# Editing a helical minibinder against the Thioalkalivibrio versutus globin

The starting design was an 88-residue minibinder that laid three helices against its target, the globin from Thioalkalivibrio versutus.

Target sequence: MTPPNVESSYRRCCADASFLARFRLALRAADGQVSGIFDPLSARQQEVMLDASIRAALDFSSGDPQGASRVSEMIHVHGRQGRVPVPPALYPVWLESLIQAVRETDPHWSDALERRWRAQLMPAVDMFVELYLSA

Starting binder sequence: MEEEEILKKFWESYQEIFEQLKEVREEIIEELEKNGGVSPELRKRALRLGRLFLELLDSAIRFFAKANGMDDEIEVAEERDEEYNEII

Modelled complex:
């Protein structure tokens, strides 16, 4: 049996038109401060932003140098002195909300797949939190 | 040392860091299964490897910019994330 694959899971989730809406709604329900940072954006813009954040994290975690470059830029933009600062508390909420959306939309969901999602994304989440003050 | 040899060493180091990150991910998966969480020490090790990706990439970019007369390179990620960039 082939081990669970996060890239395949992401593609299956994206085939479900509700995936990003579920992610957005879970994220916005989890923390009132998170809701405030998205208020200027339409629902579609929020979903575009969230999808871009997933792709950047996955590209980085796959060892792609362009993914690393994109993550480095995003850390800079969203740091304390960046153009669009993001409270560090958002990133754990982002991860839990993403996991919930994947659980709800991937027909091949399993506990093993969840562990792979968490392991693959955890270093990026921790890095954005760690580097907020130095960015 | 020749530029080609230096580039090869950057690439080899990048690949070695990626292999170590893959190994740490398997350890994280194992801890999640056994303990329902991940030790702070293992999280810090994964974080350090992720930061090394960024630092090595930055060093390689600075090396090649200096070697080529300080040409500023435009980041290629713009095409895939154009709508994101317009929002921020």
């Amino acid at each position: 049996m082939t081990p669970p694959n996060v890239e395949s899971s992401y593609r299956r989730c994206c085939a479900d038109a509700s995936f990003l809406a579920r992610f957005r709604l879970a994220l916005r329900a989890a923390d009132g401060q998170v809701s405030g940072i998205f208020d200027p954006l339409s629902a579609r813009q929020q979903e575009v932003m969230l999808d871009a954040s997933i792709r950047a994290a996955l590209d980085f975690s796959s060892g792609d140098p362009q993914g690393a470059s994109r993550v480095s830029e995003m850390i800079h933009v969203h740091g304390r002195q960046g153009r669009v600062p993001v409270p560090p508390a958002l990133y754990p909420v982002w991860l839990e909300s993403l996991i919930q959306a994947v659980r709800e939309t991937d027909p091949h969901w399993s506990d093993a797949l969840e562990r792979r999602w968490r392991a693959q994304l955890m270093p990026a989440v921790d890095m954005f939190v760690e580097l907020y003050l130095s960015a | 040392m020749e530029e080609e040899e230096i580039l090869k060493k950057f690439w080899e180091s990048y690949q070695e860091i990626f292999e170590q990150l893959k190994e740490v991910r398997e350890e994280i998966i194992e801890e999640l299964e056994k303990n329902g969480g991940v030790s702070p020490e293992l999280r810090k090790r994964a974080l350090r490897l992720g930061r090394l990706f960024l630092e090595l990439l930055d060093s390689a970019i600075r090396f090649f910019a200096k070697a080529n007369g300080m040409d500023d390179e435009i980041e290629v990620a713009e095409e895939r994330d154009e709508e994101y960039n317009e929002i921020i």

On the binder's first helix, Y14 and F18 rested around target G63, R25 hydrogen-bonded to the backbone of target S61, and I28, I29 and L32 followed the target helix running from R115 to M122. The second helix set F53, L54 and L57 on a largely nonpolar patch around target F60, A68 and M127, while binder R43 and R51 paired with target D126 and E130. The third helix reached a separate patch, with binder Y84 and I87 lying against target M49.

All structures and effects on binding described here were computed by modelling, and none was measured. Each variant was built on and compared with the reference, meaning the best design up to that point.

## 1. E83D

E83D left the score essentially level, so the starting design remained the reference. In the third helix, E83 had formed a salt bridge with target R44 and leaned on target V48. Aspartate kept the charge but, being one methylene shorter, found no steady partner. This suggested that the salt bridge contributed little.

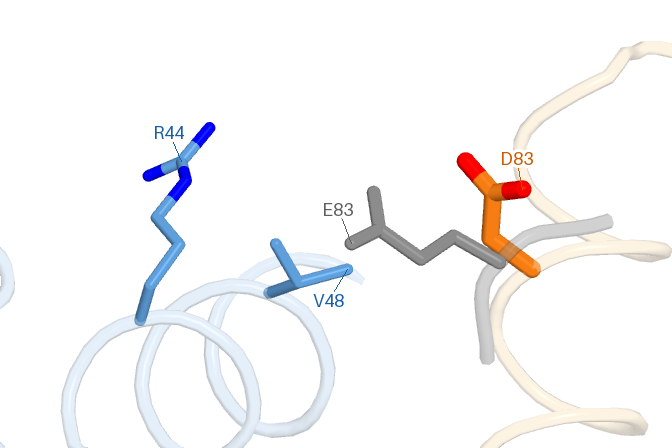
E83D beside target R44 and V48, with the old side chain in gray, the new one in orange and target residues in blue. The close-ups each come from a single predicted structure, whose polar contacts are dashed; the text goes by what most predictions agree on, which may be fewer bonds.

## 2. L47V

L47V was superior by the score and became the reference. The second-helix leucine had touched target D126, M127 and E130, and valine kept D126 and M127 while withdrawing from E130. Binder I28 also lost target M122. A smaller nonpolar group may have sat more comfortably beside the acidic residues, although the contacts alone did not explain the gain.

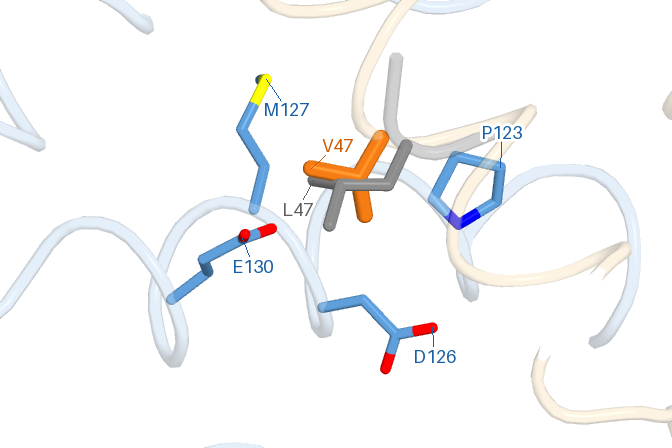
L47V with target P123, D126, M127 and E130.

## 3. I88Q

With I88Q, the design was expected to be a weaker binder, and the edit was dropped. The terminal isoleucine had rested on target M49. Glutamine kept that contact and also reached target H78 and V84. Elsewhere, however, binder D81 came close to the like-charged target E73, and binder L57 and E83 lost target S69 and V48, respectively. Either those shifts or a polar amide beside methionine could have been responsible.

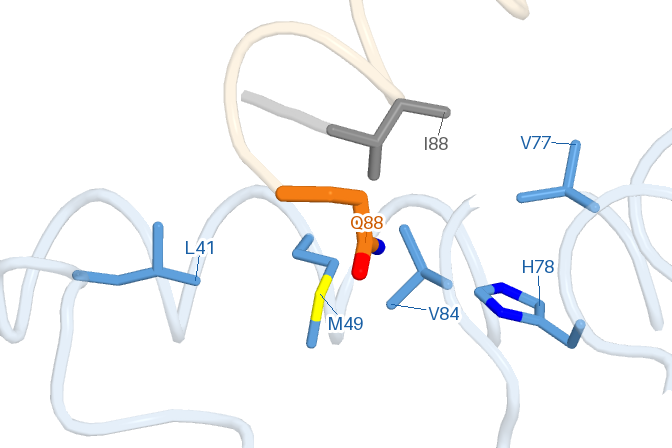
I88Q among target L41, M49, V77, H78 and V84.

## 4. R51K

R51K made no appreciable difference to predicted binding and was not adopted. In the reference, this second-helix arginine lay against target M127 and L131. Lysine kept L131, gave up M127 and formed a salt bridge with target E130, while binder Y14 gained contact with target G63. Both long, positive side chains seemed acceptable at this border between nonpolar and acidic surface.

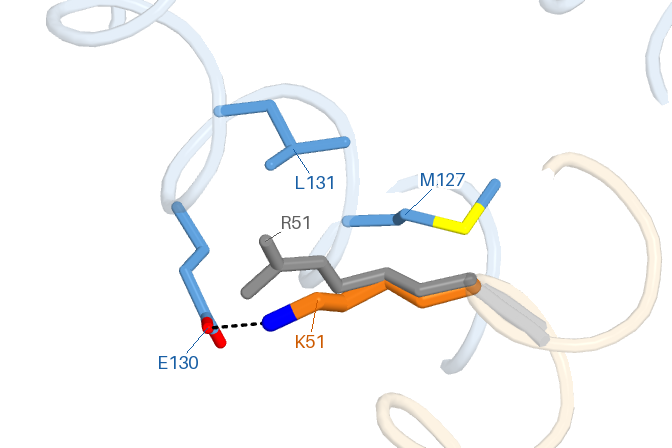
R51K next to target M127, E130 and L131.

## 5. R25M

R25M was far inferior by the score and was discarded. From the first helix, arginine had hydrogen-bonded to the backbone of target S61 while lying across target A119 and Q120, linking two parts of the globin. The variant could not be placed reliably on the target, so its contacts were unknown. Methionine's side chain cannot donate that hydrogen bond, which was plausibly part of the cost.

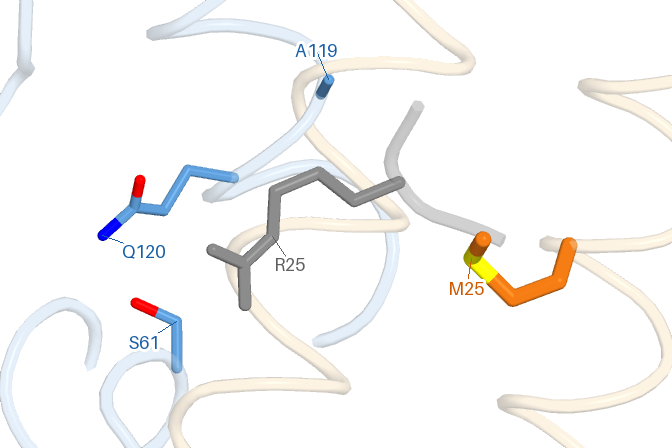
R25M, overlaid on the reference pose, with target S61, A119 and Q120.

## 6. R43M+G50S+D81H

The combination R43M+G50S+D81H was expected to bind much more weakly, and the reference stood. Binder R43, in the second helix, had touched target M122 and paired with target D126, while the binder's loop residue D81 had paired with target R70. Binder G50 had only grazed target F60 and M127. No dependable pose emerged for the variant. Removing the charged partners or adding bulk at the glycine could each have hurt, but their effects could not be separated.

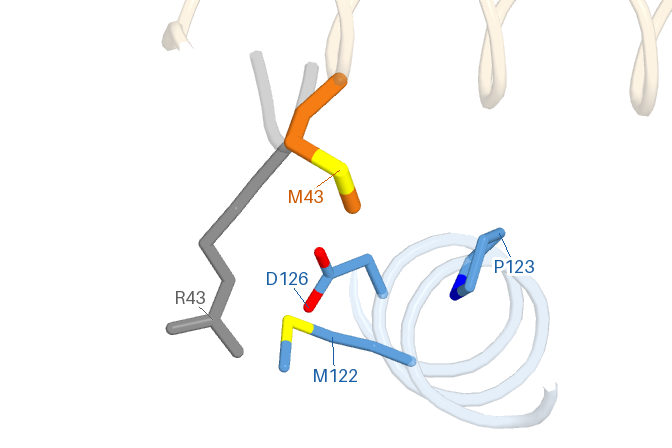
R43M with target M122, P123 and D126.

## 7. L54R

By the score, L54R fell far below the reference, and leucine was retained. This second-helix residue had nestled among target F60, A68, S72 and M127. Arginine lost A68, reached target I75 and hydrogen-bonded to S72. Binder Y14 shifted from target P65 to G63, and binder L57 lost target S69. The likely problem was a charge in mostly nonpolar surroundings, where a hydrogen bond would hardly repay the cost of shedding water.

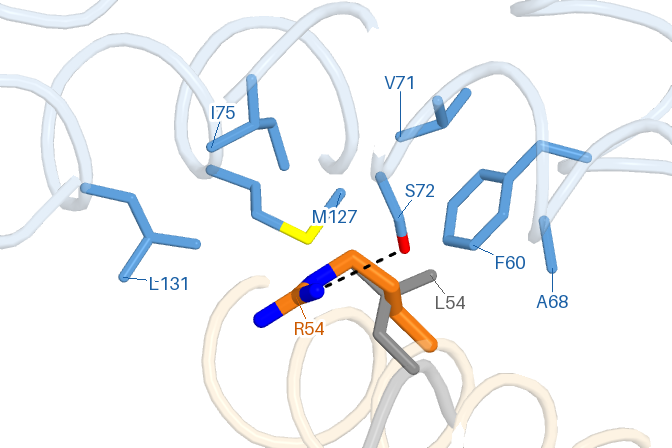
L54R among target F60, A68, S72, I75 and M127.

## 8. F53I+L54Y+E75Y

F53I+L54Y+E75Y gave a weaker predicted binder and was set aside. In the second helix, I53 kept target F60 but lost the phenylalanine's contact with target G63. Binder Y54 left target F60 and A68 for I75 and L131, and binder R51 lost target M127. Loop position 75, previously without a steady partner, now touched target S72 and hydrogen-bonded to target H76. Thinner coverage around target F60 may have outweighed the additions, though no single edit could be blamed.

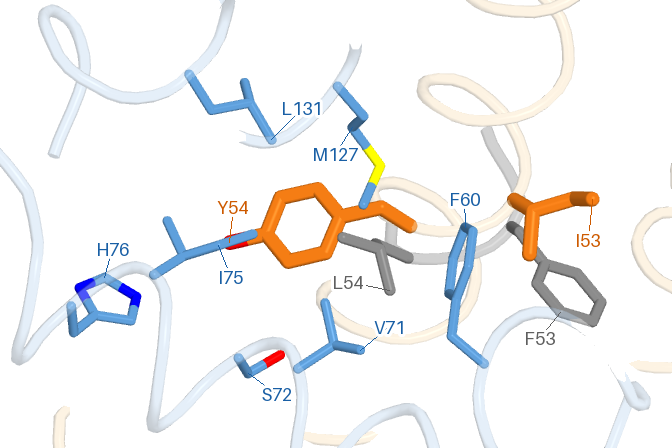
L54Y and F53I with target residues including F60, S72, I75, M127 and L131.

## 9. L32Q+L57Y+E83D

L32Q+L57Y+E83D proved markedly inferior by the score and was not kept. On the first helix, Q32 stayed against target R115 but traded target R118 for A119, and binder I29 and E33 both lost R115. Binder Y57 met the same target residues as leucine had (P65, A68 and S69), while D83 lost the salt bridge to target R44. Since E83D alone had been neutral in the starting design, suspicion fell on the polar glutamine, the bulky tyrosine or the combination.

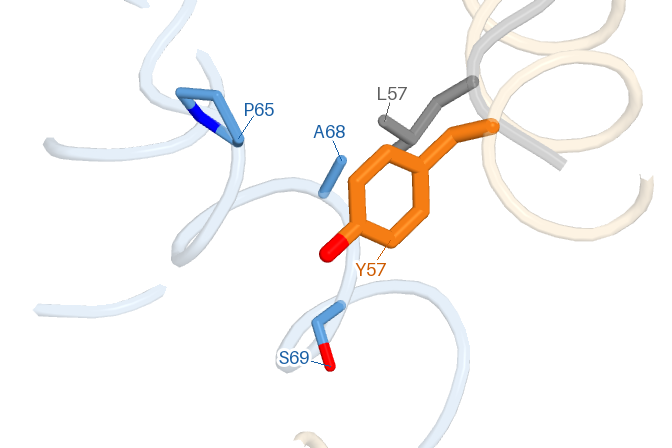
L57Y against target P65, A68 and S69.

## 10. V38P

V38P scored on a par with the reference, which stayed in place. Both valine and proline touched target M122 from the loop between the binder's first two helices, and binder I88 picked up target V84. The loop apparently accommodated proline's restricted backbone without benefiting from it.

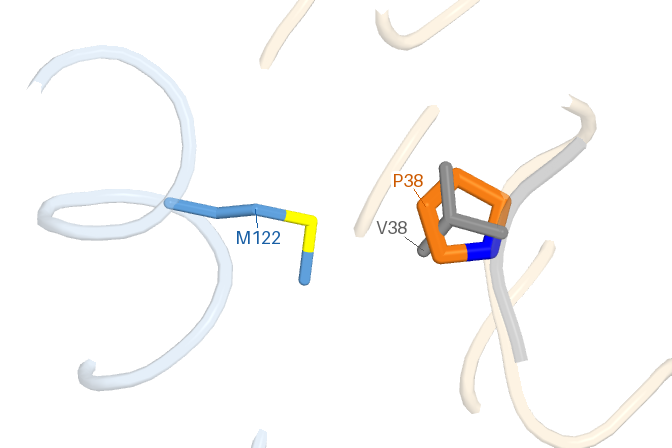
V38P beside target M122.

## 11. R25K

Weaker binding was predicted for R25K, so arginine stayed. Lysine preserved the hydrogen bond to the backbone of target S61 and the contact with target A119, but lost target Q120. Binder L54 also lost target S72, and binder Y14 moved from target P65 to G63. A positive charge and a hydrogen bond thus seemed insufficient. Taken with R25M, this suggested that arginine's reach and broad, flat guanidinium group mattered.

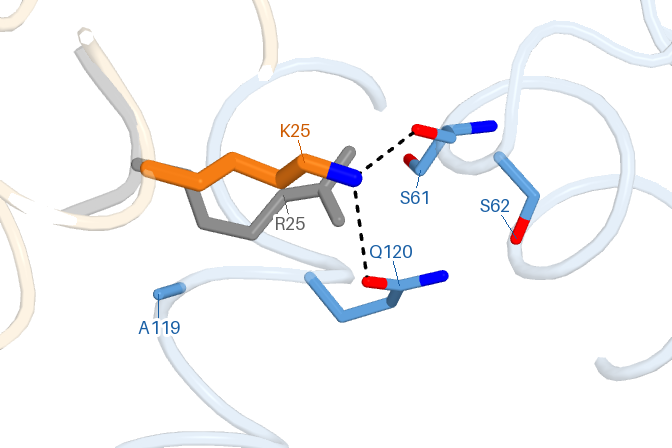
R25K with target S61, S62, A119 and Q120.

## 12. F10Y

F10Y was neither superior nor inferior by the score and was not carried forward. Neither ring at this first-helix position made steady contact with the globin, so the added hydroxyl presumably had nothing to offer the interface. Binder I88 again gained target V84, with no evident benefit.

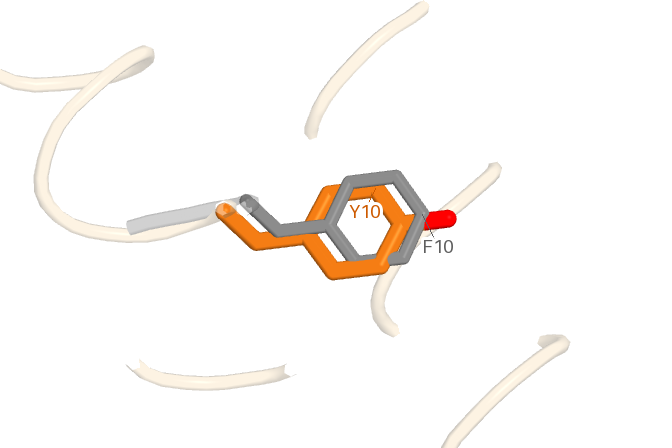
F10Y, with no target residue near enough to be drawn.

## 13. F18S+V47R+I87Y

A much weaker binder was expected from F18S+V47R+I87Y, and the reference was unchanged. Serine lost the phenylalanine's contacts with target S62 and G63. Binder R47 gained a salt bridge with target E130 but left target M127. Binder Y87 merely brushed target V48, where isoleucine had fitted among target L41, Q45, V48 and M49. Packing was lost on every helix, which probably outweighed the new polar contacts, including a hydrogen bond from binder N85 to target R83.

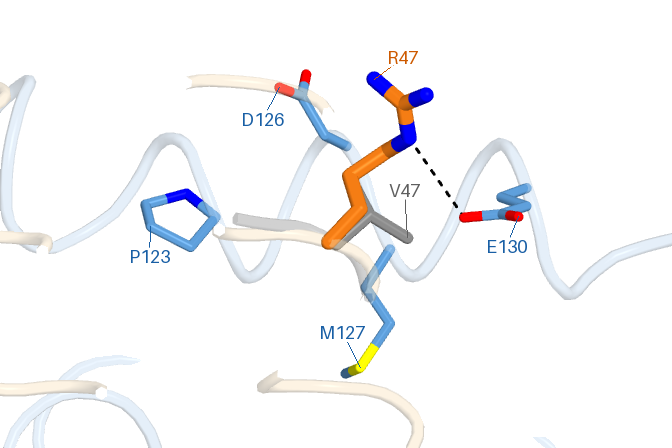
V47R with target P123, D126, M127 and E130.

## 14. I28L

I28L came out inferior by the score and was dropped. Leucine kept this first-helix position's contact with target A119 and added target P123, but binder L32 lost target R118 and binder I87 lost target M49. Moving the side chain's branch point may have altered how the whole binder sat, since the local contacts gave no reason for the decline.

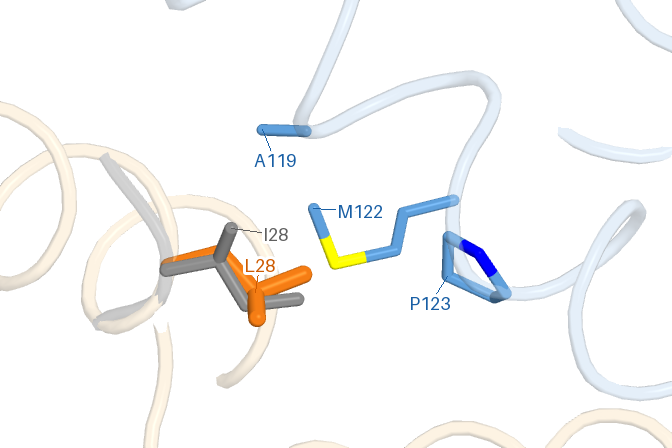
I28L near target A119, M122 and P123.

## 15. L21M+L57I+A77Q

L21M+L57I+A77Q was expected to be a stronger binder and became the reference, with V47 retained. In the first helix, M21 lightly touched target F60 and S61, where leucine had made no steady contact. In the second, I57 kept target P65 and A68 but released S69. Loop position 77 had no steady target partner before or after. Binder Y14 exchanged target P65 for a hydrogen bond to the backbone of target G63, and binder L54 moved from target S72 to the nonpolar V71.

A better hydrophobic fit was one possible explanation, but no edit was tested alone. The Y14 hydrogen bond had also appeared in inferior variants, so it was no guarantee of a gain.

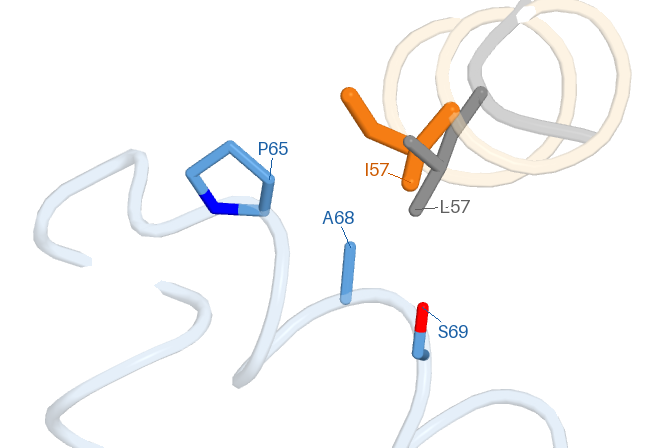
L57I against target P65, A68 and S69.

## 16. G50D+R51P+F53R

G50D+R51P+F53R was far inferior to the new reference by the score and was rejected. In the second helix, G50 had skimmed target F60 and M127, R51 had touched target M127 and L131 and paired with E130, and F53 had covered target F60, G63 and A68. The variant's placement was too uncertain to read contacts from. Charges facing nonpolar surface and a proline interrupting the helix's backbone hydrogen bonds were all plausible causes.

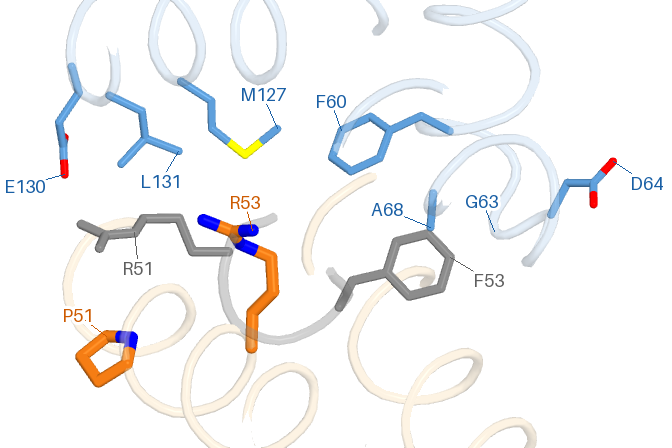
F53R and R51P, overlaid on the reference pose, with target residues including F60, G63, A68, M127 and E130.

## The resulting design and what the target favored

The best design overall was variant 15, which carried L21M+L47V+L57I+A77Q relative to the start. It was superior to the starting design by the score, and its interface was predicted with confidence.

Final binder sequence: MEEEEILKKFWESYQEIFEQMKEVREEIIEELEKNGGVSPELRKRAVRLGRLFLELIDSAIRFFAKANGMDDEIEVQEERDEEYNEII

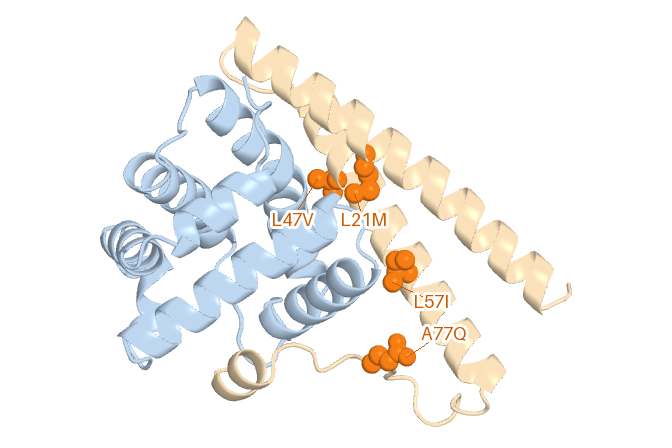
The final complex, with the target in pale blue, the binder in pale orange and the side chains changed by L21M+L47V+L57I+A77Q as orange spheres.

The clearest single-edit evidence concerned binder positions 25 and 54. The predictions favored arginine at 25, spanning target S61, A119 and Q120, over both lysine and methionine. At 54 they strongly favored leucine over arginine, within a hydrophobic group of binder F53, L54 and I57 that covered the surface around target F60 and A68. They also preferred valine at binder position 47 and isoleucine at 28 and 88.

Binder F18, L32, G50, R43, F53 and I87 looked worth keeping, though they were only changed in combinations. Binder Y84 lay against target M49, A52 and M74 and hydrogen-bonded to H78, but was never tested. There was latitude for tyrosine at binder position 10, proline at 38, lysine at 51 and aspartate at 83.

Overall, the predictions favored an arginine anchor beside a closely fitted nonpolar center. They argued against putting charge into that center, against trading existing packing for extra polar contacts and, less certainly, against tyrosines in place of the central aliphatic residues or proline within the second helix.